# Designing an antibody Fv against Immunity protein 53

The target is Immunity protein 53, or possibly one domain of it: MDQALYSEVTLKYLIQNHIEFSENVDFKEDKSFECSVKSMSGNRFLWISTYDLEITIGFENSEKECDWHFHIGSSGGNNQHEELKELTKELNKILSNEQVFILENDKYIPFDKNERSAVKENKKLFVWGEI

The starting Fv, numbered sequentially along each chain: VH: QVQLVQSGAEVKKPGASVKVSCRASGYTFTGDIISWVRQAPGQGLEWMGWIHPKLGLSDYSQKLQGRVTMTTDTSTNTVYMELRTLQSDDTAVYYCARIPIPDPRSSPEENMMVWGQGTTVTVSS VL: DVVMTQSPLSLPVTLGQPASISCRSSQSLLRPIGYNSLNWFQQGPGQSPRRLIYKASNRDSGVPDRFSGSGSGTDFTLKISRVEAEDVGVYYCMQTLKLLLTFGGGTKVEIK

Predicted structure:
């Protein structure tokens, strides 16, 4: 699998379907890229990377300190078309304020309210538009 | 103000090529997208393709794939659209347009889609 | 491709009367961040297109307040509250959800 081709296909998809990611794109020497969209307050970046033939999505602050990240499809590019569909699902959940976050130790951590009905009464919940 | 200024009108014979320029002023290409659109006489608007000028990435309509090439000269803040193997039905006004990037923090000016003035290309035998 | 369907194709209007133009998309134009990627353009005779409305309902700078846009998802409307002579021309809706830009077929507004 060619890293440059993997990155190009991923980036064209992002530009075509999520144009907000076209503004801040940085290609690396290994032909992977990073791109990001800034949160409303500017305190966080929703970033995407193609490092090592894998789509990664997460939050970073301005100092590149990561709150969280996870890998989409971690198959080494085996089925990039399905990886891109999954990426869109995750982006839409975040950008539409459906994904909820808990602030712990100055990090916004994804919270799945459907996984547990027990409410963390002492934890403040956030969505992307509040960050 | 942000402007897109296009090259002048052209008259071509069938089989020739045309290269239309689109120069941005009032801003420098960063992450924005330039789209090319054409309009045949008495017809609606037809999308031709887009280019990301900074990255050199482009994509074209399926109808024009193989006949169109879009390029950038960052030193002159200019994008080019070249259409090859011209036919009479390529007679049209050709527009470049800046596609606004969705950002809720953007000023109204940053959300403004800017069209070039158009370049008339006439293809006649 | 996102198919844009516009109606009517021709709209003769008496000066001072309202006009209404409909645009329908084959898929929702509502972005996850909460706005619609739908634009309205006016093209006068011999002129390049001029944007009137962005995000379905926001007037561009310098656009008279007699123009208003409404709708969400797949159905959108452009209204002119009182048509003036300078409003003649062809009106287009256009989606920017996808960079493969698609346009409505146009509505020719003319004074009868």

All structures and outcomes here are computed rather than measured, and real binding may differ.

## VH T30R, G31H and I33R

With these three replacements in CDR-H1, the first candidate ranks far lower than the starting design, our incumbent. It cannot be placed reliably on the target. In the incumbent, VH Thr30 has no steady partner, the VH Gly31 backbone hydrogen-bonds to target Ser22, and VH Ile33 rests on target Ile15. Arginine plausibly suits that hydrophobic contact poorly.

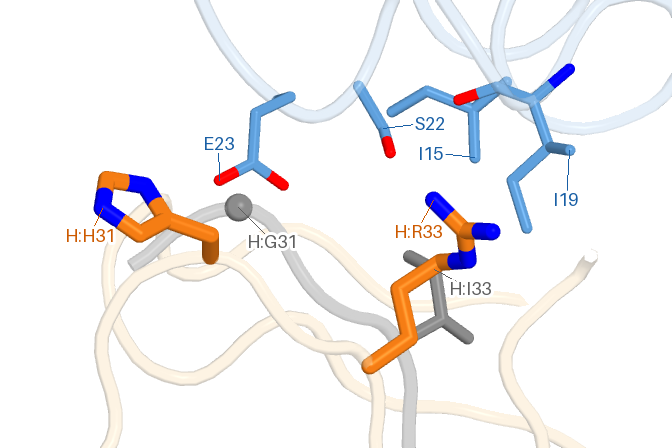
VH I33R and G31H overlaid on the earlier pose near target Ile15, Ile19, Ser22 and Glu23, with old side chains gray, new ones orange and target residues blue. Throughout, dashed lines are the polar contacts of just the one model drawn; the discussion ignores those that don't recur across predictions.

## VH W50V and I101K

This pair is predicted to diminish binding greatly, and the binding mode becomes uncertain. VH Trp50 spans target Lys12, Ile15 and Gln16, a stretch of helix that valine is probably too small to cover. VH Ile101 lies against target Glu23, so lysine seems a reasonable partner, but its effect cannot be separated.

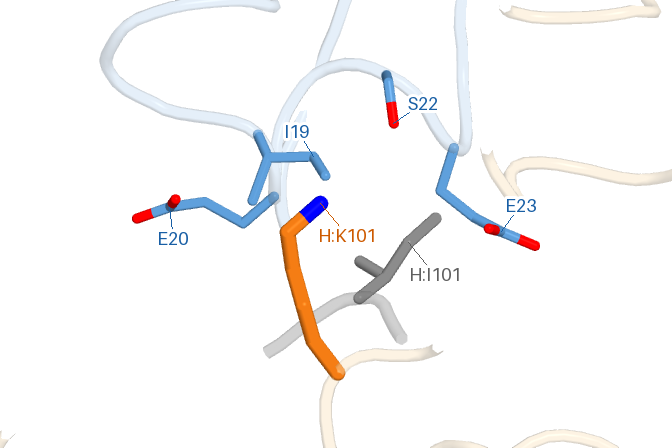
VH I101K overlaid on the earlier pose beside target Ile19, Glu20, Ser22 and Glu23.

## VH D32R, P104S and R105K

Together these leave predicted binding about unchanged, and the incumbent stays. VH Arg32 reaches target Glu23, where aspartate had no steady contact, while VH Ser104 gives up proline's packing on target Met40. VH Lys105 stays against target Ser39 and Met40, trading arginine's hydrogen bonds to the Lys38 and Ser39 backbone for one to the Met40 backbone.

Elsewhere, VH Lys54 gains a salt bridge with target Asp26, but VH Ile33 and VL Pro32 lose packing. Gains and losses may simply cancel.

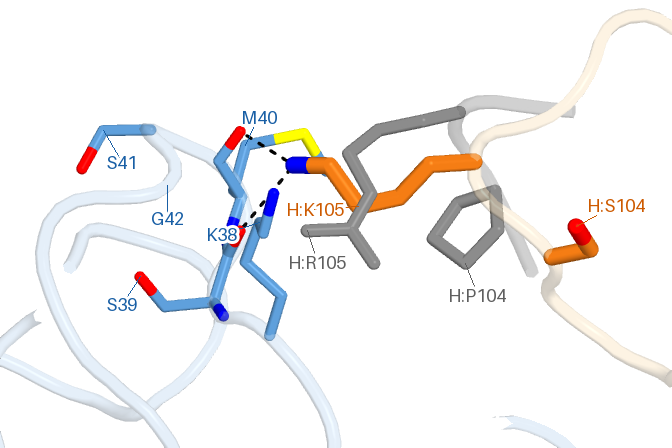
VH R105K and P104S beside target residues Lys38 through Gly42.

## VH I33K with VL P32G and L99F

The candidate carrying these replacements is predicted to bind far more weakly, with no dependable pose. Lysine brings charge to VH Ile33's contact with target Ile15. Glycine removes the VL Pro32 ring from target Asn92, Leu95 and Ser96. Phenylalanine adds bulk where VL Leu99 fits against target Ile15, Gln16 and Ile19. Any of them could be responsible.

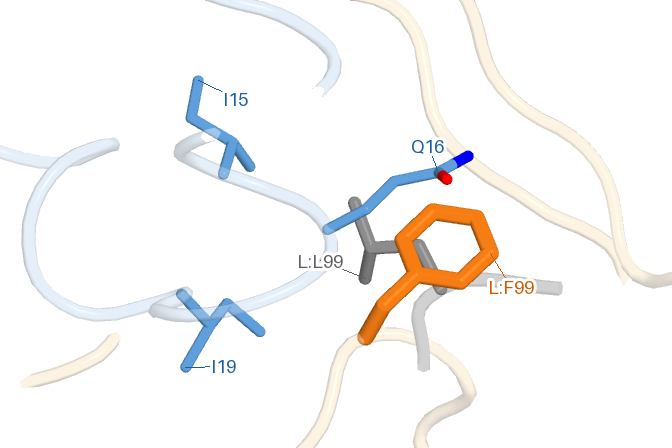
VL L99F beside target Ile15, Gln16 and Ile19.

## VH L55F with VL R31S and L99I

This combination ranks far below the incumbent, and its placement is unresolved. Serine cannot reproduce the salt bridge from VL Arg31 to target Glu20. The other replacements keep hydrophobicity but alter shape, at VH Leu55 against target Val25 and Phe27, and at VL Leu99 against the helix.

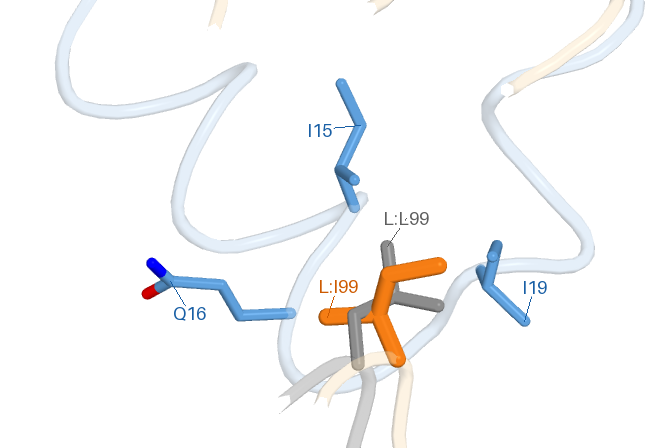
VL L99I beside target Ile15, Gln16 and Ile19.

## VH P102Y and R105E with VL R31M

These replacements sharply diminish predicted binding and yield no trustworthy complex. VH Pro102 only grazes target Ile19, though its ring may help shape CDR-H3. VH Arg105 loses the side chain that donates hydrogen bonds to the backbone of target Lys38 and Ser39. Methionine at VL 31 removes the charge paired with target Glu20.

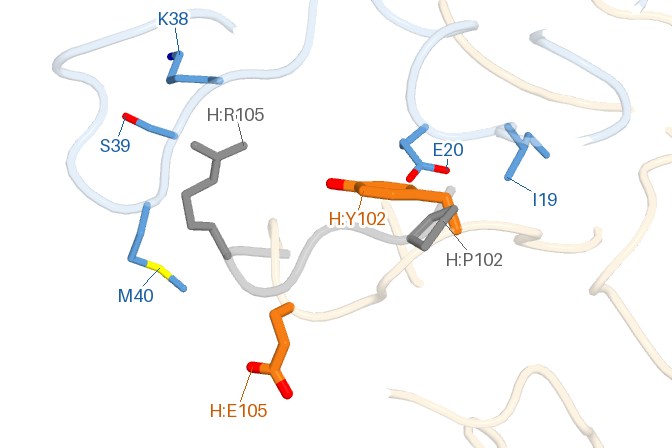
VH P102Y and R105E overlaid on the earlier pose near target Ile19, Glu20, Lys38, Ser39 and Met40.

## VH G31A and L55R

With this pair, the Fv is predicted to bind much more weakly and has no well-defined position. Alanine adds just a methyl group where VH Gly31 meets target Ser22. The likelier cost is arginine, which replaces VH Leu55 against the nonpolar strand residues Val25 and Phe27 of the target.

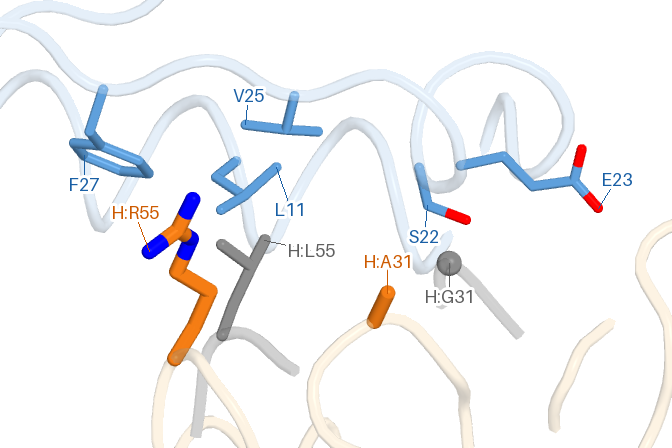
VH L55R and G31A near target Leu11, Ser22, Glu23, Val25 and Phe27.

## VH H52T and VL L99N

Here the candidate ranks far lower, and its contacts cannot be read with confidence. VH His52 hydrogen-bonds to the backbone of target Ser22, which the shorter threonine may not reach. VL Leu99 binds target Gln16 backbone to backbone, as asparagine could in principle, but its nonpolar side chain is gone.

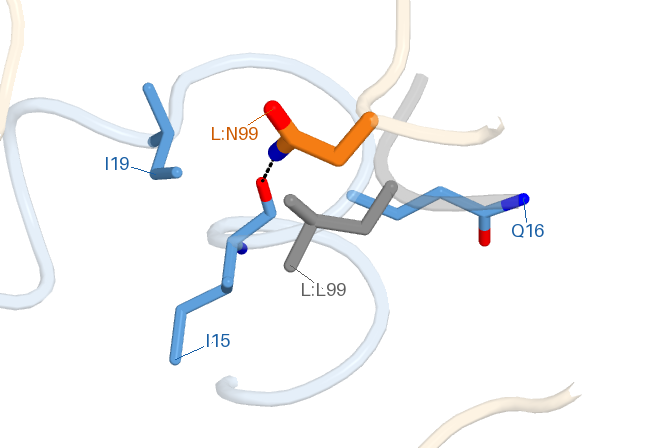
VL L99N beside target Ile15, Gln16 and Ile19.

## VH L57F with VL I33L and L97H

Predicted binding falls steeply with this set, and no reliable arrangement emerges. VH Leu57 nestles against target Glu8 and Leu11, where a rigid ring may not fit. VL Ile33 contacts target Leu95, and VL Leu97 just brushes target Asn17. These contacts do not single out a cause.

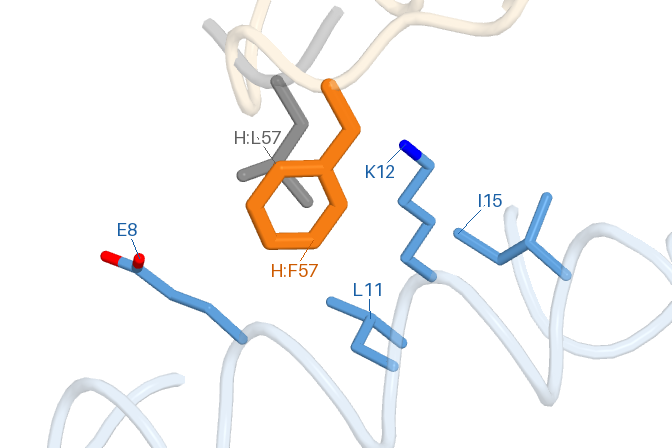
VH L57F beside target Glu8, Leu11, Lys12 and Ile15.

## VH W50I, L57F and R105V

This candidate is predicted to bind far more weakly, again without a credible pose. It shrinks VH Trp50 over the target helix, repeats phenylalanine near target Leu11, and removes the hydrogen-bonding side chain of VH Arg105. Both aliphatic substitutes for Trp50 accompany large losses, suggesting that its broad ring matters.

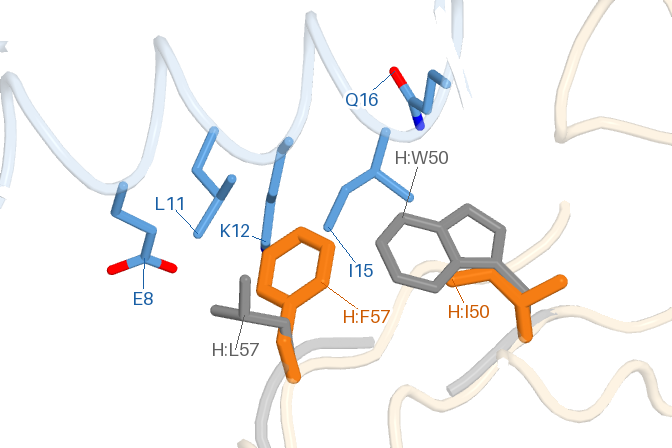
VH L57F and W50I overlaid on the earlier pose near target Glu8, Leu11, Lys12, Ile15 and Gln16.

## VL I33Q and L99S

These two replacements are predicted to boost binding, and the candidate becomes the incumbent. VL Gln33 keeps isoleucine's contact with target Leu95 and adds a hydrogen bond to target Glu20. VL Ser99 gives up packing on target Ile15 and Ile19, but hydrogen-bonds to the Ile15 backbone and retains the main-chain bond with Gln16.

VL Leu100 also gains a backbone hydrogen bond to target Gln16, while VH Ile33 slips off target Ile15 and VH Arg105 loses its bond to target Ser39. The new polar contacts appear to outweigh these losses.

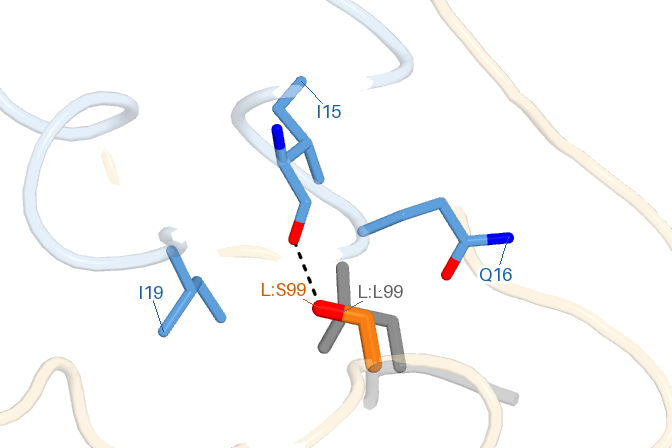
VL L99S beside target Ile15, Gln16 and Ile19.

## VH G31N and L57P with VL Q33H

Against the new incumbent, this trio ranks far lower and cannot be positioned with confidence. Asparagine adds a side chain by target Ser22, and histidine may not preserve VL Gln33's bond to target Glu20. Proline at VH 57 could distort CDR-H2 as well as sacrifice leucine's packing.

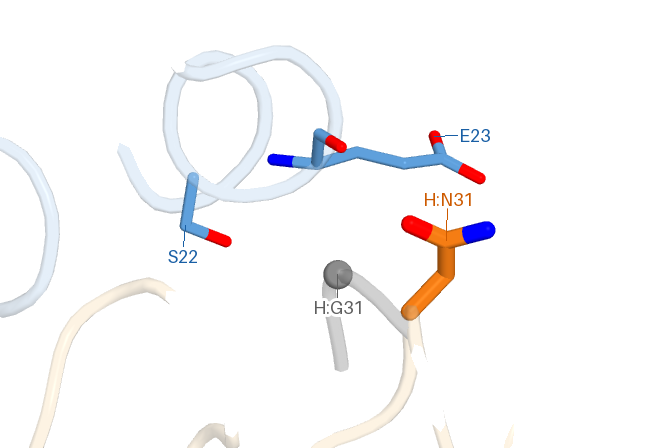
VH G31N overlaid on the earlier pose beside target Ser22 and Glu23.

## VH G31K and R105H with VL R31K

With these replacements the Fv is predicted to bind more tightly, so all three carry forward. In the incumbent, VH Arg105 sits near the like charge of target Lys38. Histidine, mostly neutral, probably eases that repulsion while still packing on Lys38 and Met40, and it hydrogen-bonds to the Ser39 backbone.

VH Lys31 trades glycine's bond to target Ser22 for contact with Glu23, so glycine is not essential here. VL Lys31 preserves the salt bridge to target Glu20. Less favorably, VH Asp32 and Asp103 now lie close to the negative charge of target Glu23.

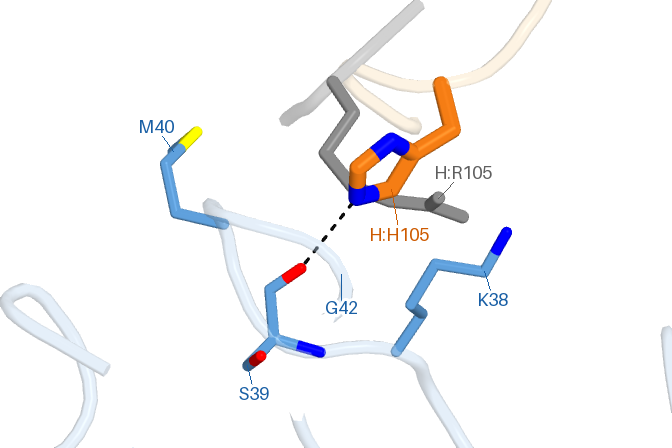
VH R105H near target Lys38, Ser39, Met40 and Gly42, with the old binder overlaid on the new pose.

## VH D32G, I101V and S106K

This set ranks higher and becomes the incumbent. VH Gly32 removes an acid from beside target Glu23 and forms a main-chain hydrogen bond with target Ser22. VH Lys106 makes a salt bridge to Glu23, where serine had no lasting contact. VH Val101 keeps isoleucine's packing on target Ile19, Glu20 and Glu23.

VH Ile33 also regains target Ile15, and VH Lys54 engages the target's Val25 backbone and Asp26 side chain. Better charge matching around Glu23 is a plausible explanation, though no replacement is tested alone.

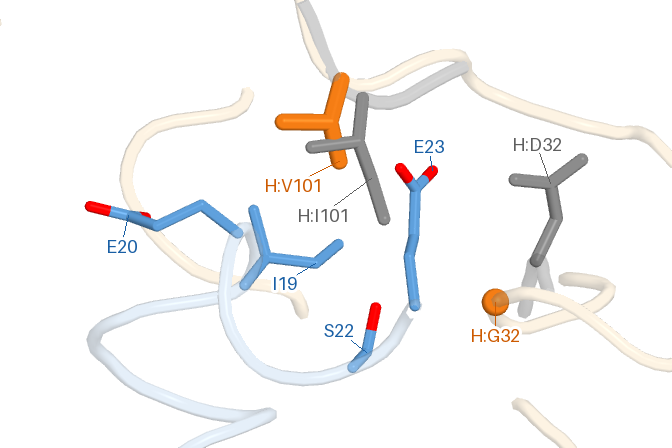
VH I101V and D32G beside target Ile19, Glu20, Ser22 and Glu23.

## VH K31L and I33Q with VL S99M

These replacements are predicted to diminish binding, so the incumbent stands. VH Leu31 loses lysine's already faint contact with the target, and VH Gln33 only skims target Ile15 and Ile19, which isoleucine packs against. VL Met99 reaches target Gln16 and Ile19 but forfeits serine's hydrogen bond to the Ile15 backbone.

VH Gly32 and His52 both lose their bonds to target Ser22. New packing elsewhere apparently does not compensate.

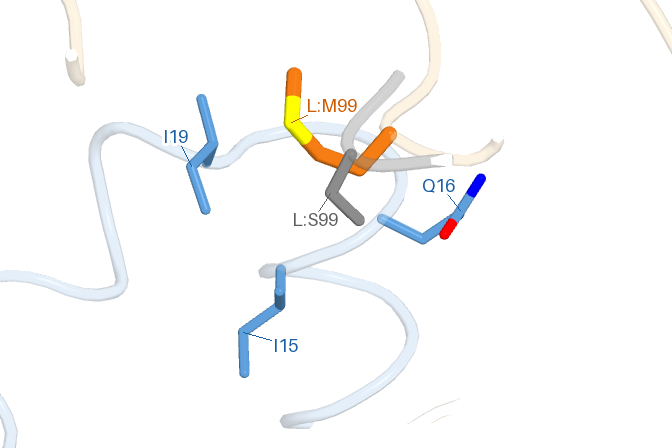
VL S99M beside target Ile15, Gln16 and Ile19.

## VH G32H and H105Y with VL S99H

The candidate with this combination is predicted to bind more weakly and is set aside. VH His32 hydrogen-bonds to target Glu23 in place of glycine's bond to Ser22. VH Tyr105 shifts along the target loop, leaving Lys38 and bonding to the backbone of Met40 and Ser41. VL His99, like methionine, touches target Gln16 and Ile19 but lacks the bond to Ile15, a shared loss that may contribute to both results.

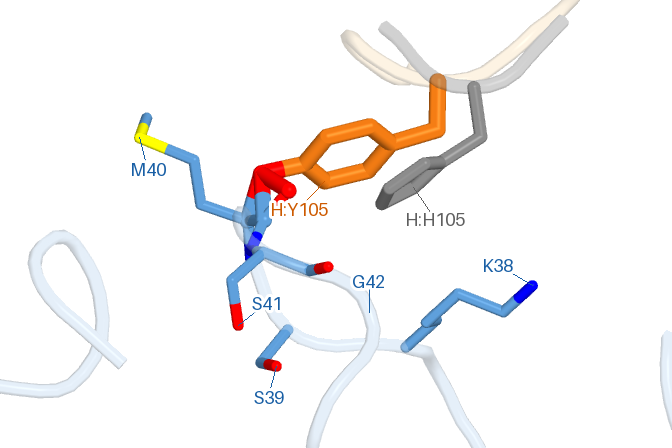
VH H105Y beside target residues Lys38 through Gly42.

## The resulting design

The best design carries VH G31K, D32G, I101V, R105H and S106K, with VL R31K, I33Q and L99S. It ranks far higher than the start, and its interface is predicted with confidence.

Its sequence is: VH: QVQLVQSGAEVKKPGASVKVSCRASGYTFTKGIISWVRQAPGQGLEWMGWIHPKLGLSDYSQKLQGRVTMTTDTSTNTVYMELRTLQSDDTAVYYCARIPVPDPHKSPEENMMVWGQGTTVTVSS VL: DVVMTQSPLSLPVTLGQPASISCRSSQSLLKPQGYNSLNWFQQGPGQSPRRLIYKASNRDSGVPDRFSGSGSGTDFTLKISRVEAEDVGVYYCMQTLKSLLTFGGGTKVEIK

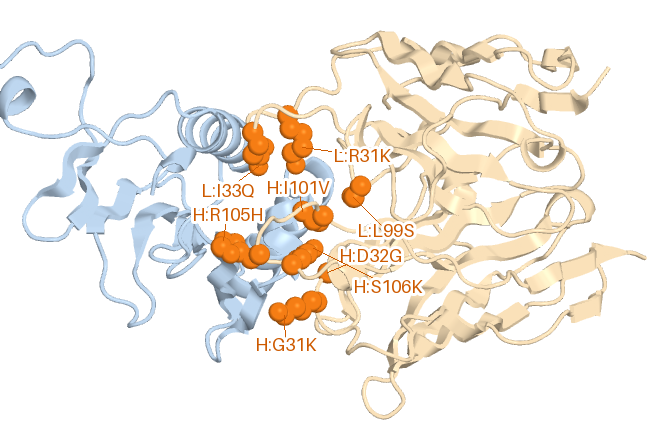
The final complex, with the target pale blue, the binder pale orange and side chains that differ from the start as orange spheres.

## What this target wants from a binder

The predictions favor hydrophobic cover for the target's helical face and the neighboring strand. VH Ile33, Trp50, Leu57 and Val101 cover the surface around target Leu11, Ile15 and Ile19, while VH Leu55 meets target Val25 and Phe27. VL Pro32 rests on a separate helix at target Leu95.

They also favor lysines facing the target's acids: VL 31 at Glu20, VH 106 at Glu23 and VH 54 at Asp26. VL Gln33 adds a hydrogen bond to Glu20. The target backbone is met by VH Gly32 and His52 at Ser22, VH His105 at Ser39 and Met40, and the small VL Ser99 at Ile15 and Gln16.

The predictions argue against shrinking VH Trp50, putting charged or polar side chains at VH 33, reshaping VH Leu55 or Leu57, removing the positive charge at VL 31, and enlarging VL Ser99. Because every candidate combines replacements, each of these preferences remains an inference.